A nanobody against a bacterial DinB-like protein

A glutamate on one helix of the target, a bacterial DinB-like domain-containing protein, faced an arginine pair and a serine pair from the starting nanobody. Nearby lay a nonpolar patch of leucine, valine and alanine. Structures and binding effects were all predicted by computer, and none was measured.

Target sequence: MTWRPVEGMLTLGQLVRHLAQAEMMCQEVVKGHWDLKQLLAVRRDLDLIEATGPAENLMAELALLEVTHRETLELLGTLTDEDLARSMNGLAGRVTLYDVILGLCEHEAHHRGQIVAYLRMLGIEHLSPWGF

Starting nanobody: QVQLVESGGGLVQAGGSLRLSCAASGSGFIIRRMGWYRQAPGKQRELVAVISGSGITYYADSVEGRSTISSDNAKNTVYLQLSSLKPEDTAVYYCNAYVLLKGPKMTFPNYWGQGTQVTVSS

Predicted complex (target, then binder):
């Protein structure tokens, strides 16, 4: 599905890919492979449509997200309270790994609302974003 | 740059099996996902199967129960074993890799192979 509401917005497929990419980035920060401040600075300056790339097959993007999310849950399940309290530099000061994970949840909620708005614009019936 | 090369296609009788291979080459990347798509004449390209770098898999309904995707991460190679082949499985099979590029952009491009023909005769 390649529909978008207006020029300059992500398509529905790109929104789903973007969610998977955010989880992959979070995984790299959790593993200590990427510096959070550097990652956020790089991602802030990117053209999001270009960085996400074409995402013409929605079912493939949903499969990517499902596989990625299962990986994220397995990784998060290995973390101790001490791991979660580990601090690092964000763009606006020190944050903990717990704060990074909460930020991922907020990012999903933001785009879940956007997805619901897209579905309503397309006239597609959907479940509530809260599951009821 | 990442290059994907498929192999293992060919002509096979209905009820038979094939193993497709896709090897990724190049430098400066980590493979996050590899997958197989197929396109029959006059049809849209469709997903067949996906595997993550950690071995988590997903299968399209059309091949679930008759296909196995697996990987050899040391060789950057993914395999698709298809069994109980039907004439409806006739298509060009494409490998796709979703990679993480290291560098200033920190992007996730995807790459496609050139395709390998699978023909299932009755």
């Amino acid at each position: 599905m390649t529909w978008r509401p207006v020029e300059g917005m992500l398509t529905l497929g790109q929104l789903v890919r973007h969610l998977a990419q955010a989880e992959m980035m979070c995984q790299e920060v959790v593993k200590g492979h990427w510096d959070l401040k550097q990652l956020l600075a790089v991602r802030r300056d990117l053209d999001l449509i270009e960085a996400t790339g074409p995402a013409e097959n929605l079912m493939a993007e949903l499969a990517l997200l499902e596989v990625t999310h299962r990986e994220t849950l397995e990784l998060l399940g290995t973390l101790t309270d001490e791991d979660l309290a580990r601090s690092m530099n964000g763009l606006a000061g020190r944050v903990t790994l717990y704060d990074v994970i909460l930020g991922l949840c907020e990012h999903e909620a933001h785009h879940r609302g956007q997805i619901v708005a897209y579905l309503r614009m397309l006239g597609i019936e959907h479940l509530s974003p809260w599951g009821f | 740059q990442v290059q994907l090369v498929e192999s293992g296609g060919g002509l096979v009788q209905a009820g038979g099996s094939l193993r497709l291979s896709c090897a990724a080459s190049g430098s400066g990347f980590i493979i996050r996902r590899m997958g197989w798509y197929r396109q029959a004449p006059g049809k849209q390209r469709e997903l067949v199967a996906v595997i993550s770098g950690s071995g988590i898999t997903y299968y399209a309904d059309s091949v679930e129960g008759r296909s196995t995707i697996s990987s050899d991460n040391a060789k950057n190679t993914v395999y698709l074993q298809l069994s109980s082949l039907k004439p409806e499985d006739t298509a060009v099979y494409y490998c796709n890799a979703y990679v993480l590029l290291k560098g200033p952009k920190m992007t996730f491009p995807n790459y496609w192979g050139q395709g390998t023909q699978v023909t299932v005769s009755s």

Numbering runs sequentially along each chain, without an antibody scheme. Mutated residues belong to the binder, and the partners they touched belong to the target. Each step was built on, and compared with, the best design so far.

1. The first step combined p.Arg33Lys in CDR1 with p.Thr57Tyr and p.Tyr58Trp in CDR2. Arg33 had lain against target Leu64, Val67 and Thr68, hydrogen-bonding to Thr68 and salt-bridging to Glu71. Thr57 had made a backbone hydrogen bond to Arg70, and Tyr58 had touched Ala63 and Glu66. The set was predicted to be advantageous and was kept. Lys33 preserved both polar interactions but left Leu64, Tyr57 retained the backbone bond, and Trp58 rested on Ala63. No new contact explained the gain.

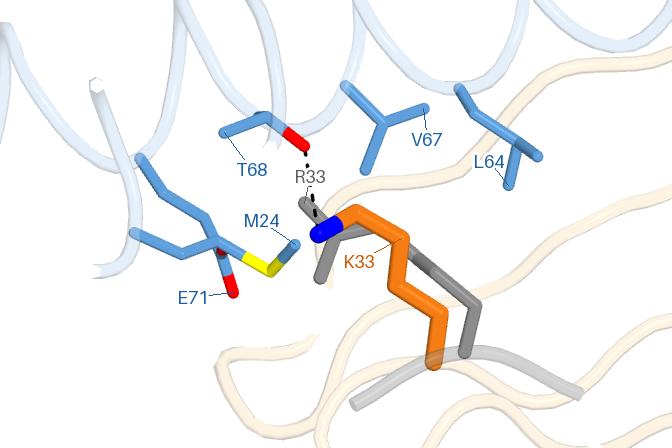
Mutation p.Arg33Lys beside target Leu64, Val67, Thr68 and Glu71, with the old side chain gray, the new one orange and target residues blue. Only one of the repeated predictions is pictured each time, with dashes for its possible hydrogen bonds; the text goes by what most predictions agree on, which may be fewer bonds.

2. Next came p.Ser52Leu and p.Ile56Phe in CDR2, with p.Tyr98Val in CDR3. Ser52 had hydrogen-bonded to target Glu71, Ile56 had nestled among Val67, Arg70, Glu71 and Glu74, and Tyr98 had bonded to Arg17 and touched Leu64. The prediction was severely damaging. No reliable binding arrangement emerged, perhaps because larger nonpolar groups crowded Glu71.

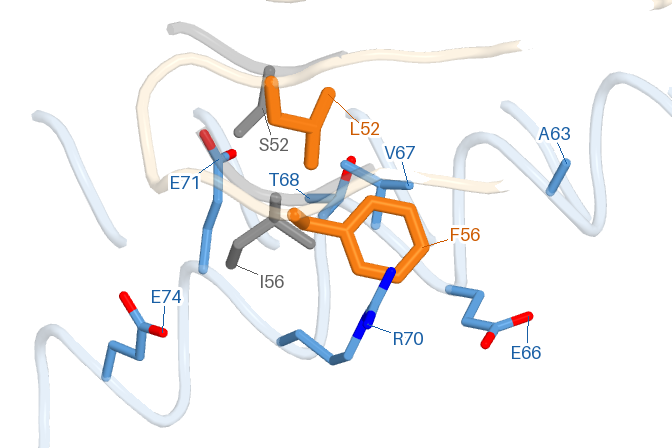
Mutations p.Ser52Leu and p.Ile56Phe, overlaid on the earlier pose near target Val67, Arg70, Glu71 and Glu74.

3. In CDR3, p.Tyr98Lys removed the ring that met target Arg17 and Leu64, while p.Pro104Gly replaced a proline that grazed Val42. This pair was predicted to be advantageous and carried forward. Lys98 lay against Met24, and Gly104 had no consistent partner. Binder Leu47 reached Leu64 and binder Phe108 reached Glu28, although binder Met106 left Val42. A more flexible loop may have settled better.

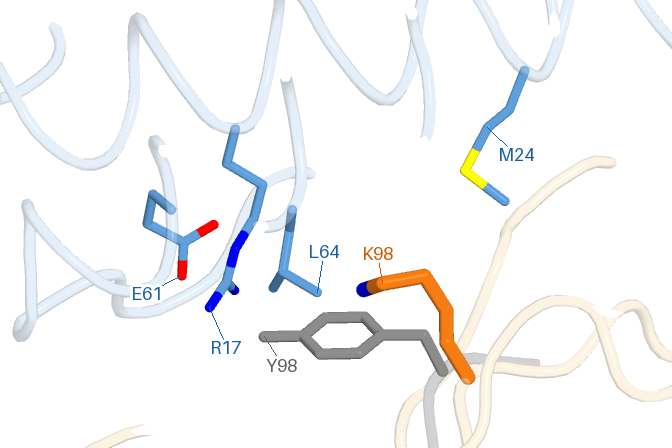
Mutation p.Tyr98Lys with target Arg17, Met24, Glu61 and Leu64.

4. This step joined p.Tyr57Phe, p.Lys98Trp and p.Leu100Glu. The old residues had met the Arg70, Met24 and Trp34 of the target, respectively. The changes were predicted to be tolerated, with no clear gain, and were not kept. Phe57 held the backbone bond, Trp98 leaned on Arg17 and Leu64, and Glu100 sat near the similarly charged Glu28, which binder Phe108 left. Gains and losses may have cancelled.

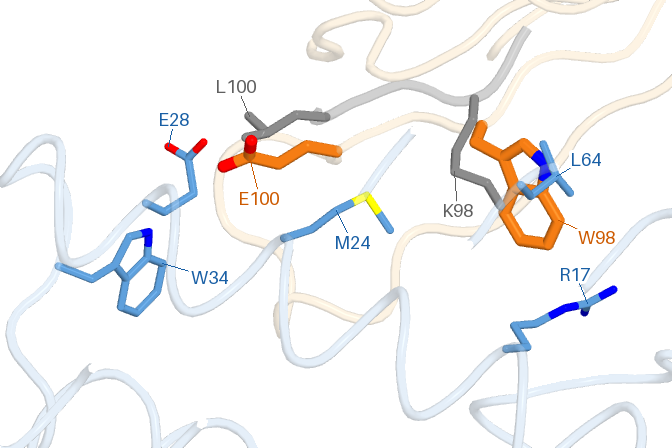
Mutations p.Leu100Glu and p.Lys98Trp among target Arg17, Glu28, Trp34 and Leu64.

5. Mutation p.Ser52Ala removed the hydroxyl bonded to target Glu71, and p.Met106Trp enlarged a CDR3 residue lying on Trp34, Gln38 and Leu39. Together they were predicted to be damaging. Ala52 still touched Glu71 without the hydrogen bond, and binder Lys33 lost its salt bridge there. Trp106 exchanged Leu39 for Val42. Poorer polar pairing of Glu71 was a plausible cause.

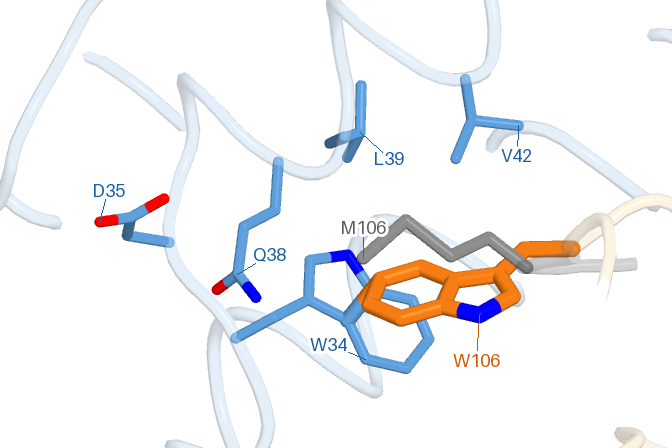
Mutation p.Met106Trp beside target Trp34, Gln38, Leu39 and Val42.

6. Here p.Arg32Ile in CDR1 accompanied p.Thr107Val in CDR3. Arg32 had touched target Met24, hydrogen-bonded to Gln27 and salt-bridged to Glu28 and Glu71, despite nearby Lys31. Thr107 had only brushed Trp34. A damaging effect was predicted. Ile32 scarcely reached Met24 and Glu28, and binder Met106 left Gln38 and Leu39. Val107 gained a backbone bond to Gln21 and contact with Met25, apparently too little to replace the arginine's polar interactions.

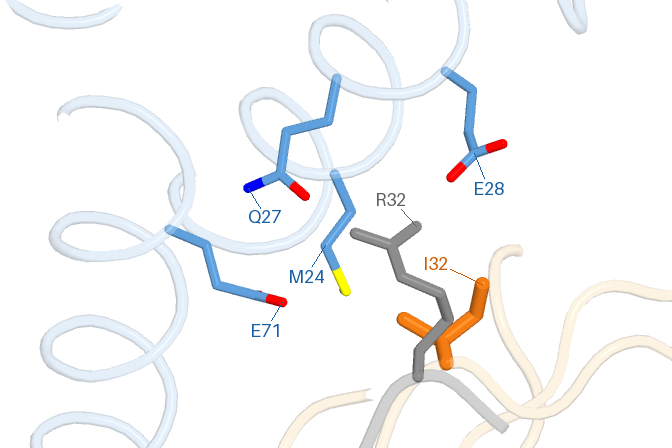
Mutation p.Arg32Ile with target Met24, Gln27, Glu28 and Glu71.

7. The mutations were p.Ser54Asn in CDR2, and p.Leu100Asp and p.Lys105Arg in CDR3. Ser54 had hydrogen-bonded to target Glu71, Leu100 had rested on Trp34, and Lys105 had skimmed Val42. The combination was predicted to be advantageous and became the best design so far. Arg105 hydrogen-bonded to the backbones of Val42 and Arg44 and lay on Leu46, while binder Met106 gained Met25 and Glu28. Asn54 made little contact, and like charges paired binder Asp100 with Glu28 and binder Lys98 with Arg17. Arginine's guanidinium suits backbone carbonyls, making it the likeliest contributor, though it was not tested alone.

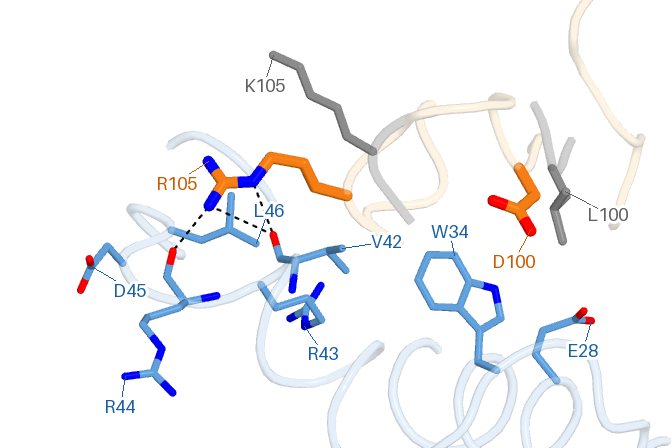
Mutations p.Lys105Arg and p.Leu100Asp near target Glu28, Trp34, Val42, Arg44 and Leu46.

8. Reversion p.Tyr57Thr came with p.Trp58Ala and p.Arg105Glu. Tyr57 had bonded to target Arg70, Trp58 had covered Ala63 and Val67, and Arg105 had held the Val42–Leu46 stretch. These were predicted to be highly damaging. Thr57 kept the backbone bond, but Ala58 hardly reached the helix and Glu105 merely grazed Trp34. Lost nonpolar cover and a carboxylate unable to donate hydrogen bonds probably both mattered.

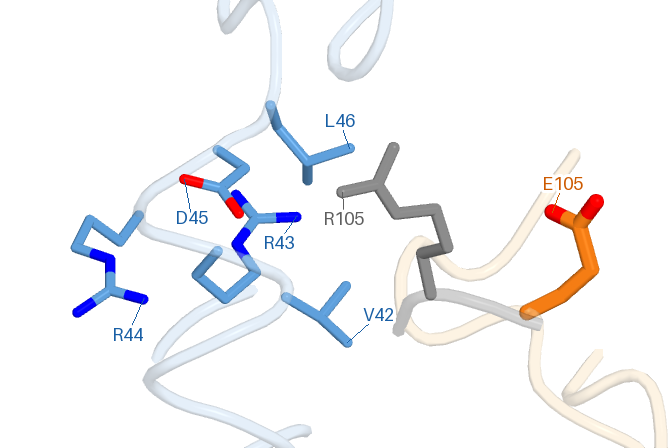
Mutation p.Arg105Glu beside target Val42, Arg43, Arg44, Asp45 and Leu46.

9. This step introduced p.Ile56Tyr, p.Arg105Tyr and p.Thr107Gln. Ile56 had spanned target Val67 to Glu74, Arg105 had bonded to Val42 and Arg44, and Thr107 had touched Leu46 with a backbone bond to Gln21. The predicted result was strongly damaging. Tyr56 bonded to Glu74 but left Val67, as did binder Trp58. Tyr105 moved toward Trp34, Gln38, Leu39 and the Asp35 backbone, Gln107 traded Leu46 for Ala51, and binder Met106 lost Arg43. The new contacts seemed poor substitutes for the old.

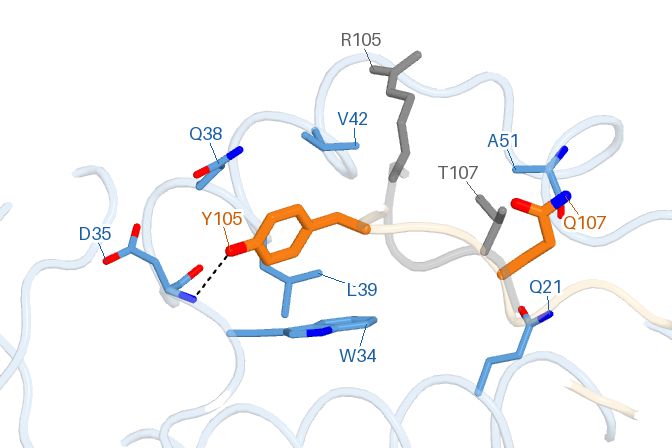
Mutations p.Arg105Tyr and p.Thr107Gln among target Gln21, Trp34, Asp35, Leu39 and Ala51.

10. In CDR2, p.Ser52Pro and p.Tyr57Glu altered residues hydrogen-bonded to target Glu71 and Arg70, respectively. Prediction marked the pair as severely damaging, and the nanobody could not be placed reliably. Proline lacks the hydroxyl and may have distorted the loop, while glutamate added negative charge near an acidic helix.

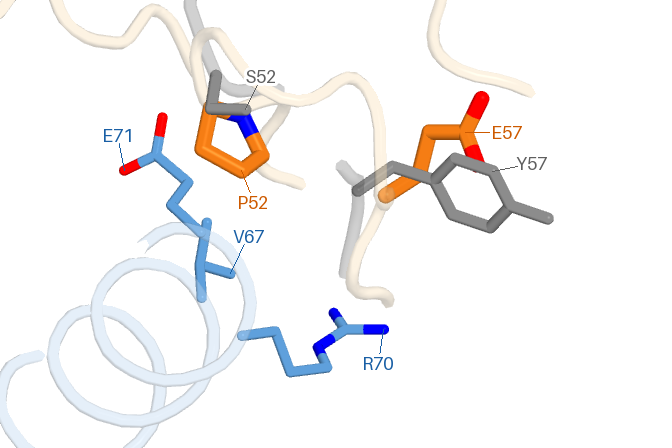
Mutations p.Ser52Pro and p.Tyr57Glu, overlaid on the earlier pose with target Val67, Arg70 and Glu71.

11. Mutations p.Ile56Pro and p.Tyr57Asp changed the neighbours that lay along target Val67 to Glu74 and bonded to Arg70. They were predicted to be very damaging. The complex had no dependable geometry, possibly because proline disturbed both the packing and the adjacent backbone bond.

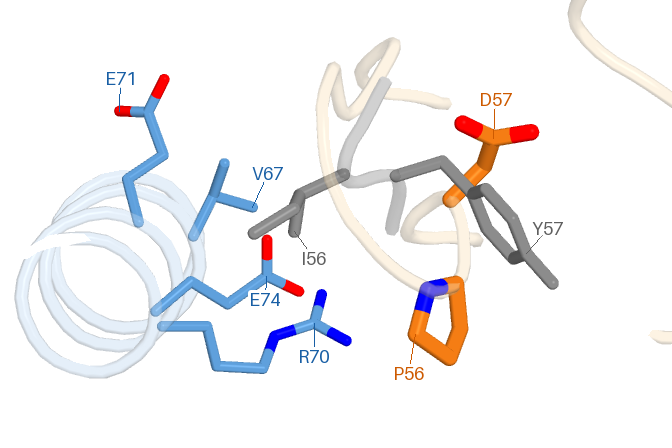
Mutations p.Ile56Pro and p.Tyr57Asp, overlaid on the earlier pose with target Val67, Arg70, Glu71 and Glu74.

12. Reversion p.Lys33Arg was combined with p.Arg105Ile and p.Asn110Gln. Lys33 had engaged target Val67, Thr68 and Glu71, Arg105 had bonded to Val42 and Arg44, and Asn110 in CDR3 had brushed Arg17. A heavily damaging effect was predicted. Arg33 and Gln110 matched their predecessors' contacts. Ile105 touched Val42 and Leu46 without hydrogen bonds, and binder Met106 lost packing against Arg43, pointing to position 105 as the probable cause.

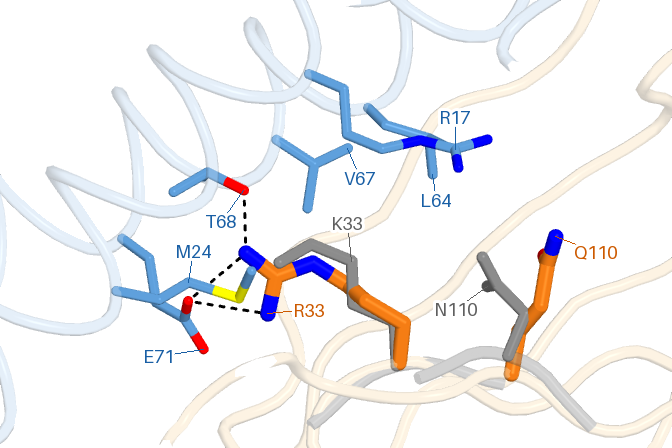
Mutations p.Lys33Arg and p.Asn110Gln with target Arg17, Val67, Thr68 and Glu71.

13. Next were p.Asn54Glu, p.Tyr57Asp and p.Arg105Gly. Asn54 had skimmed target Glu71 and Glu74, Tyr57 had bonded to Arg70, and Arg105 had held Val42, Arg44 and Leu46. The trio was predicted to be damaging. Glu54 and Gly105 made only faint contacts, and binder Met106 again lost packing on Arg43. Losing the arginine's bonds probably hurt. Asp57 kept the backbone bond, which suggested that proline was the greater problem in step 11.

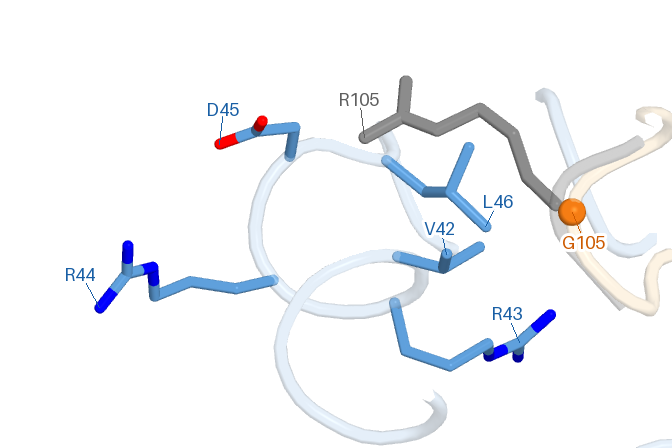
Mutation p.Arg105Gly beside target Val42, Arg43, Arg44 and Leu46.

14. Aromatic residues entered through p.Ile56Tyr, p.Trp58Phe and p.Arg105Phe. Ile56 and Trp58 had shared target Val67 and covered the surrounding helix, while Arg105 had bonded to Val42 and Arg44. The set was predicted to be severely damaging. No trustworthy placement was found, perhaps because two separate contact regions were disturbed at once.

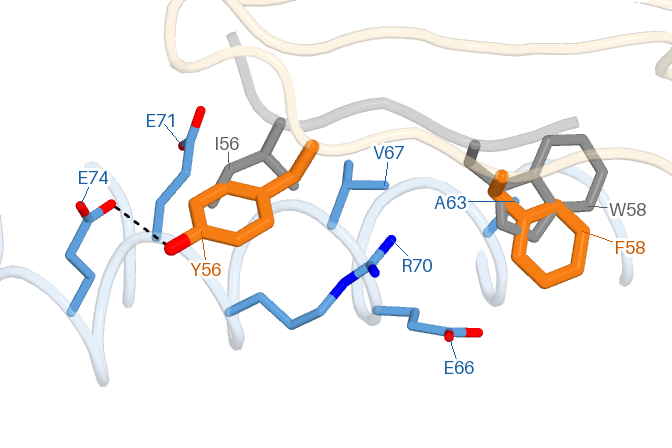
Mutations p.Ile56Tyr and p.Trp58Phe near target Ala63, Val67, Arg70, Glu71 and Glu74.

15. This step brought together p.Arg32Ile, p.Met106Val and p.Asn110Tyr. Arg32 had engaged target Met24, Gln27 and Glu28. Met106 had touched Met25, Glu28, Trp34 and Arg43, with a backbone bond to Arg43, and Asn110 had grazed Arg17. The prediction was again strongly damaging, and the binding arrangement was unresolved. Isoleucine could not form a salt bridge, and valine was probably too short to replace methionine.

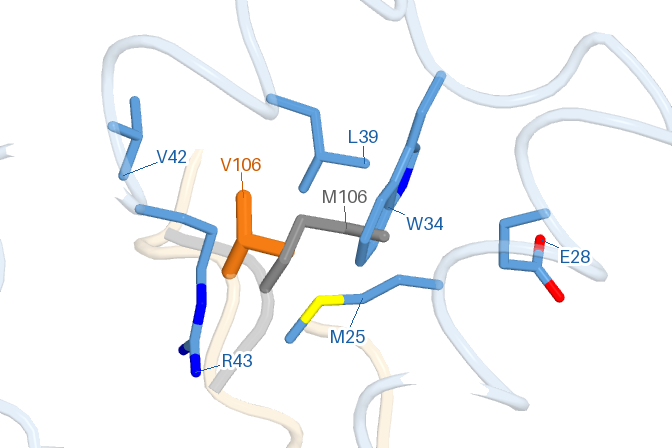
Mutation p.Met106Val among target Met25, Glu28, Trp34 and Arg43.

The best design overall came from step 7 and included the mutations from steps 1 and 3. It was predicted to be far better than the start, with a confidently modelled interface.

Final nanobody: QVQLVESGGGLVQAGGSLRLSCAASGSGFIIRKMGWYRQAPGKQRELVAVISGNGIYWYADSVEGRSTISSDNAKNTVYLQLSSLKPEDTAVYYCNAKVDLKGGRMTFPNYWGQGTQVTVSS

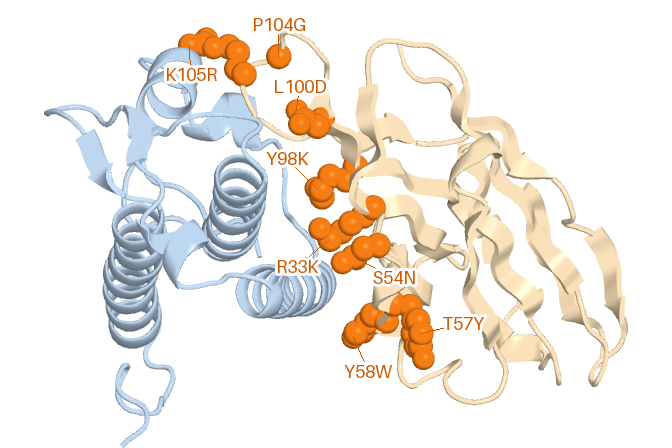
The final complex, with the target pale blue, the binder pale orange and side chains differing from the start as orange spheres.

Because mutations came in groups, preferences at single positions remained inferences. Around target Glu71, the predictions favored a positive residue at binder position 33 and a small hydrogen-bond donor, Ser52. Binder Arg32 suited target Gln27 and Glu28. The helix from target Ala63 to Glu74 favored branched, nonpolar Ile56 and a large ring at 58, while position 57 bonded to Arg70 through its backbone with varied side chains.

In CDR3, the predictions favored Arg105 for the target's Val42 and Arg44 backbones, flexible Met106 between Met25, Trp34 and Arg43, and Phe108 on Gln21, Met24 and Met25. Binder positions 98 and 100 appeared more permissive, even of nearby like charges. The predictions argued against proline or added bulk at 52 and 56, trimming 58 to alanine, and giving up the arginine at 32 or 105.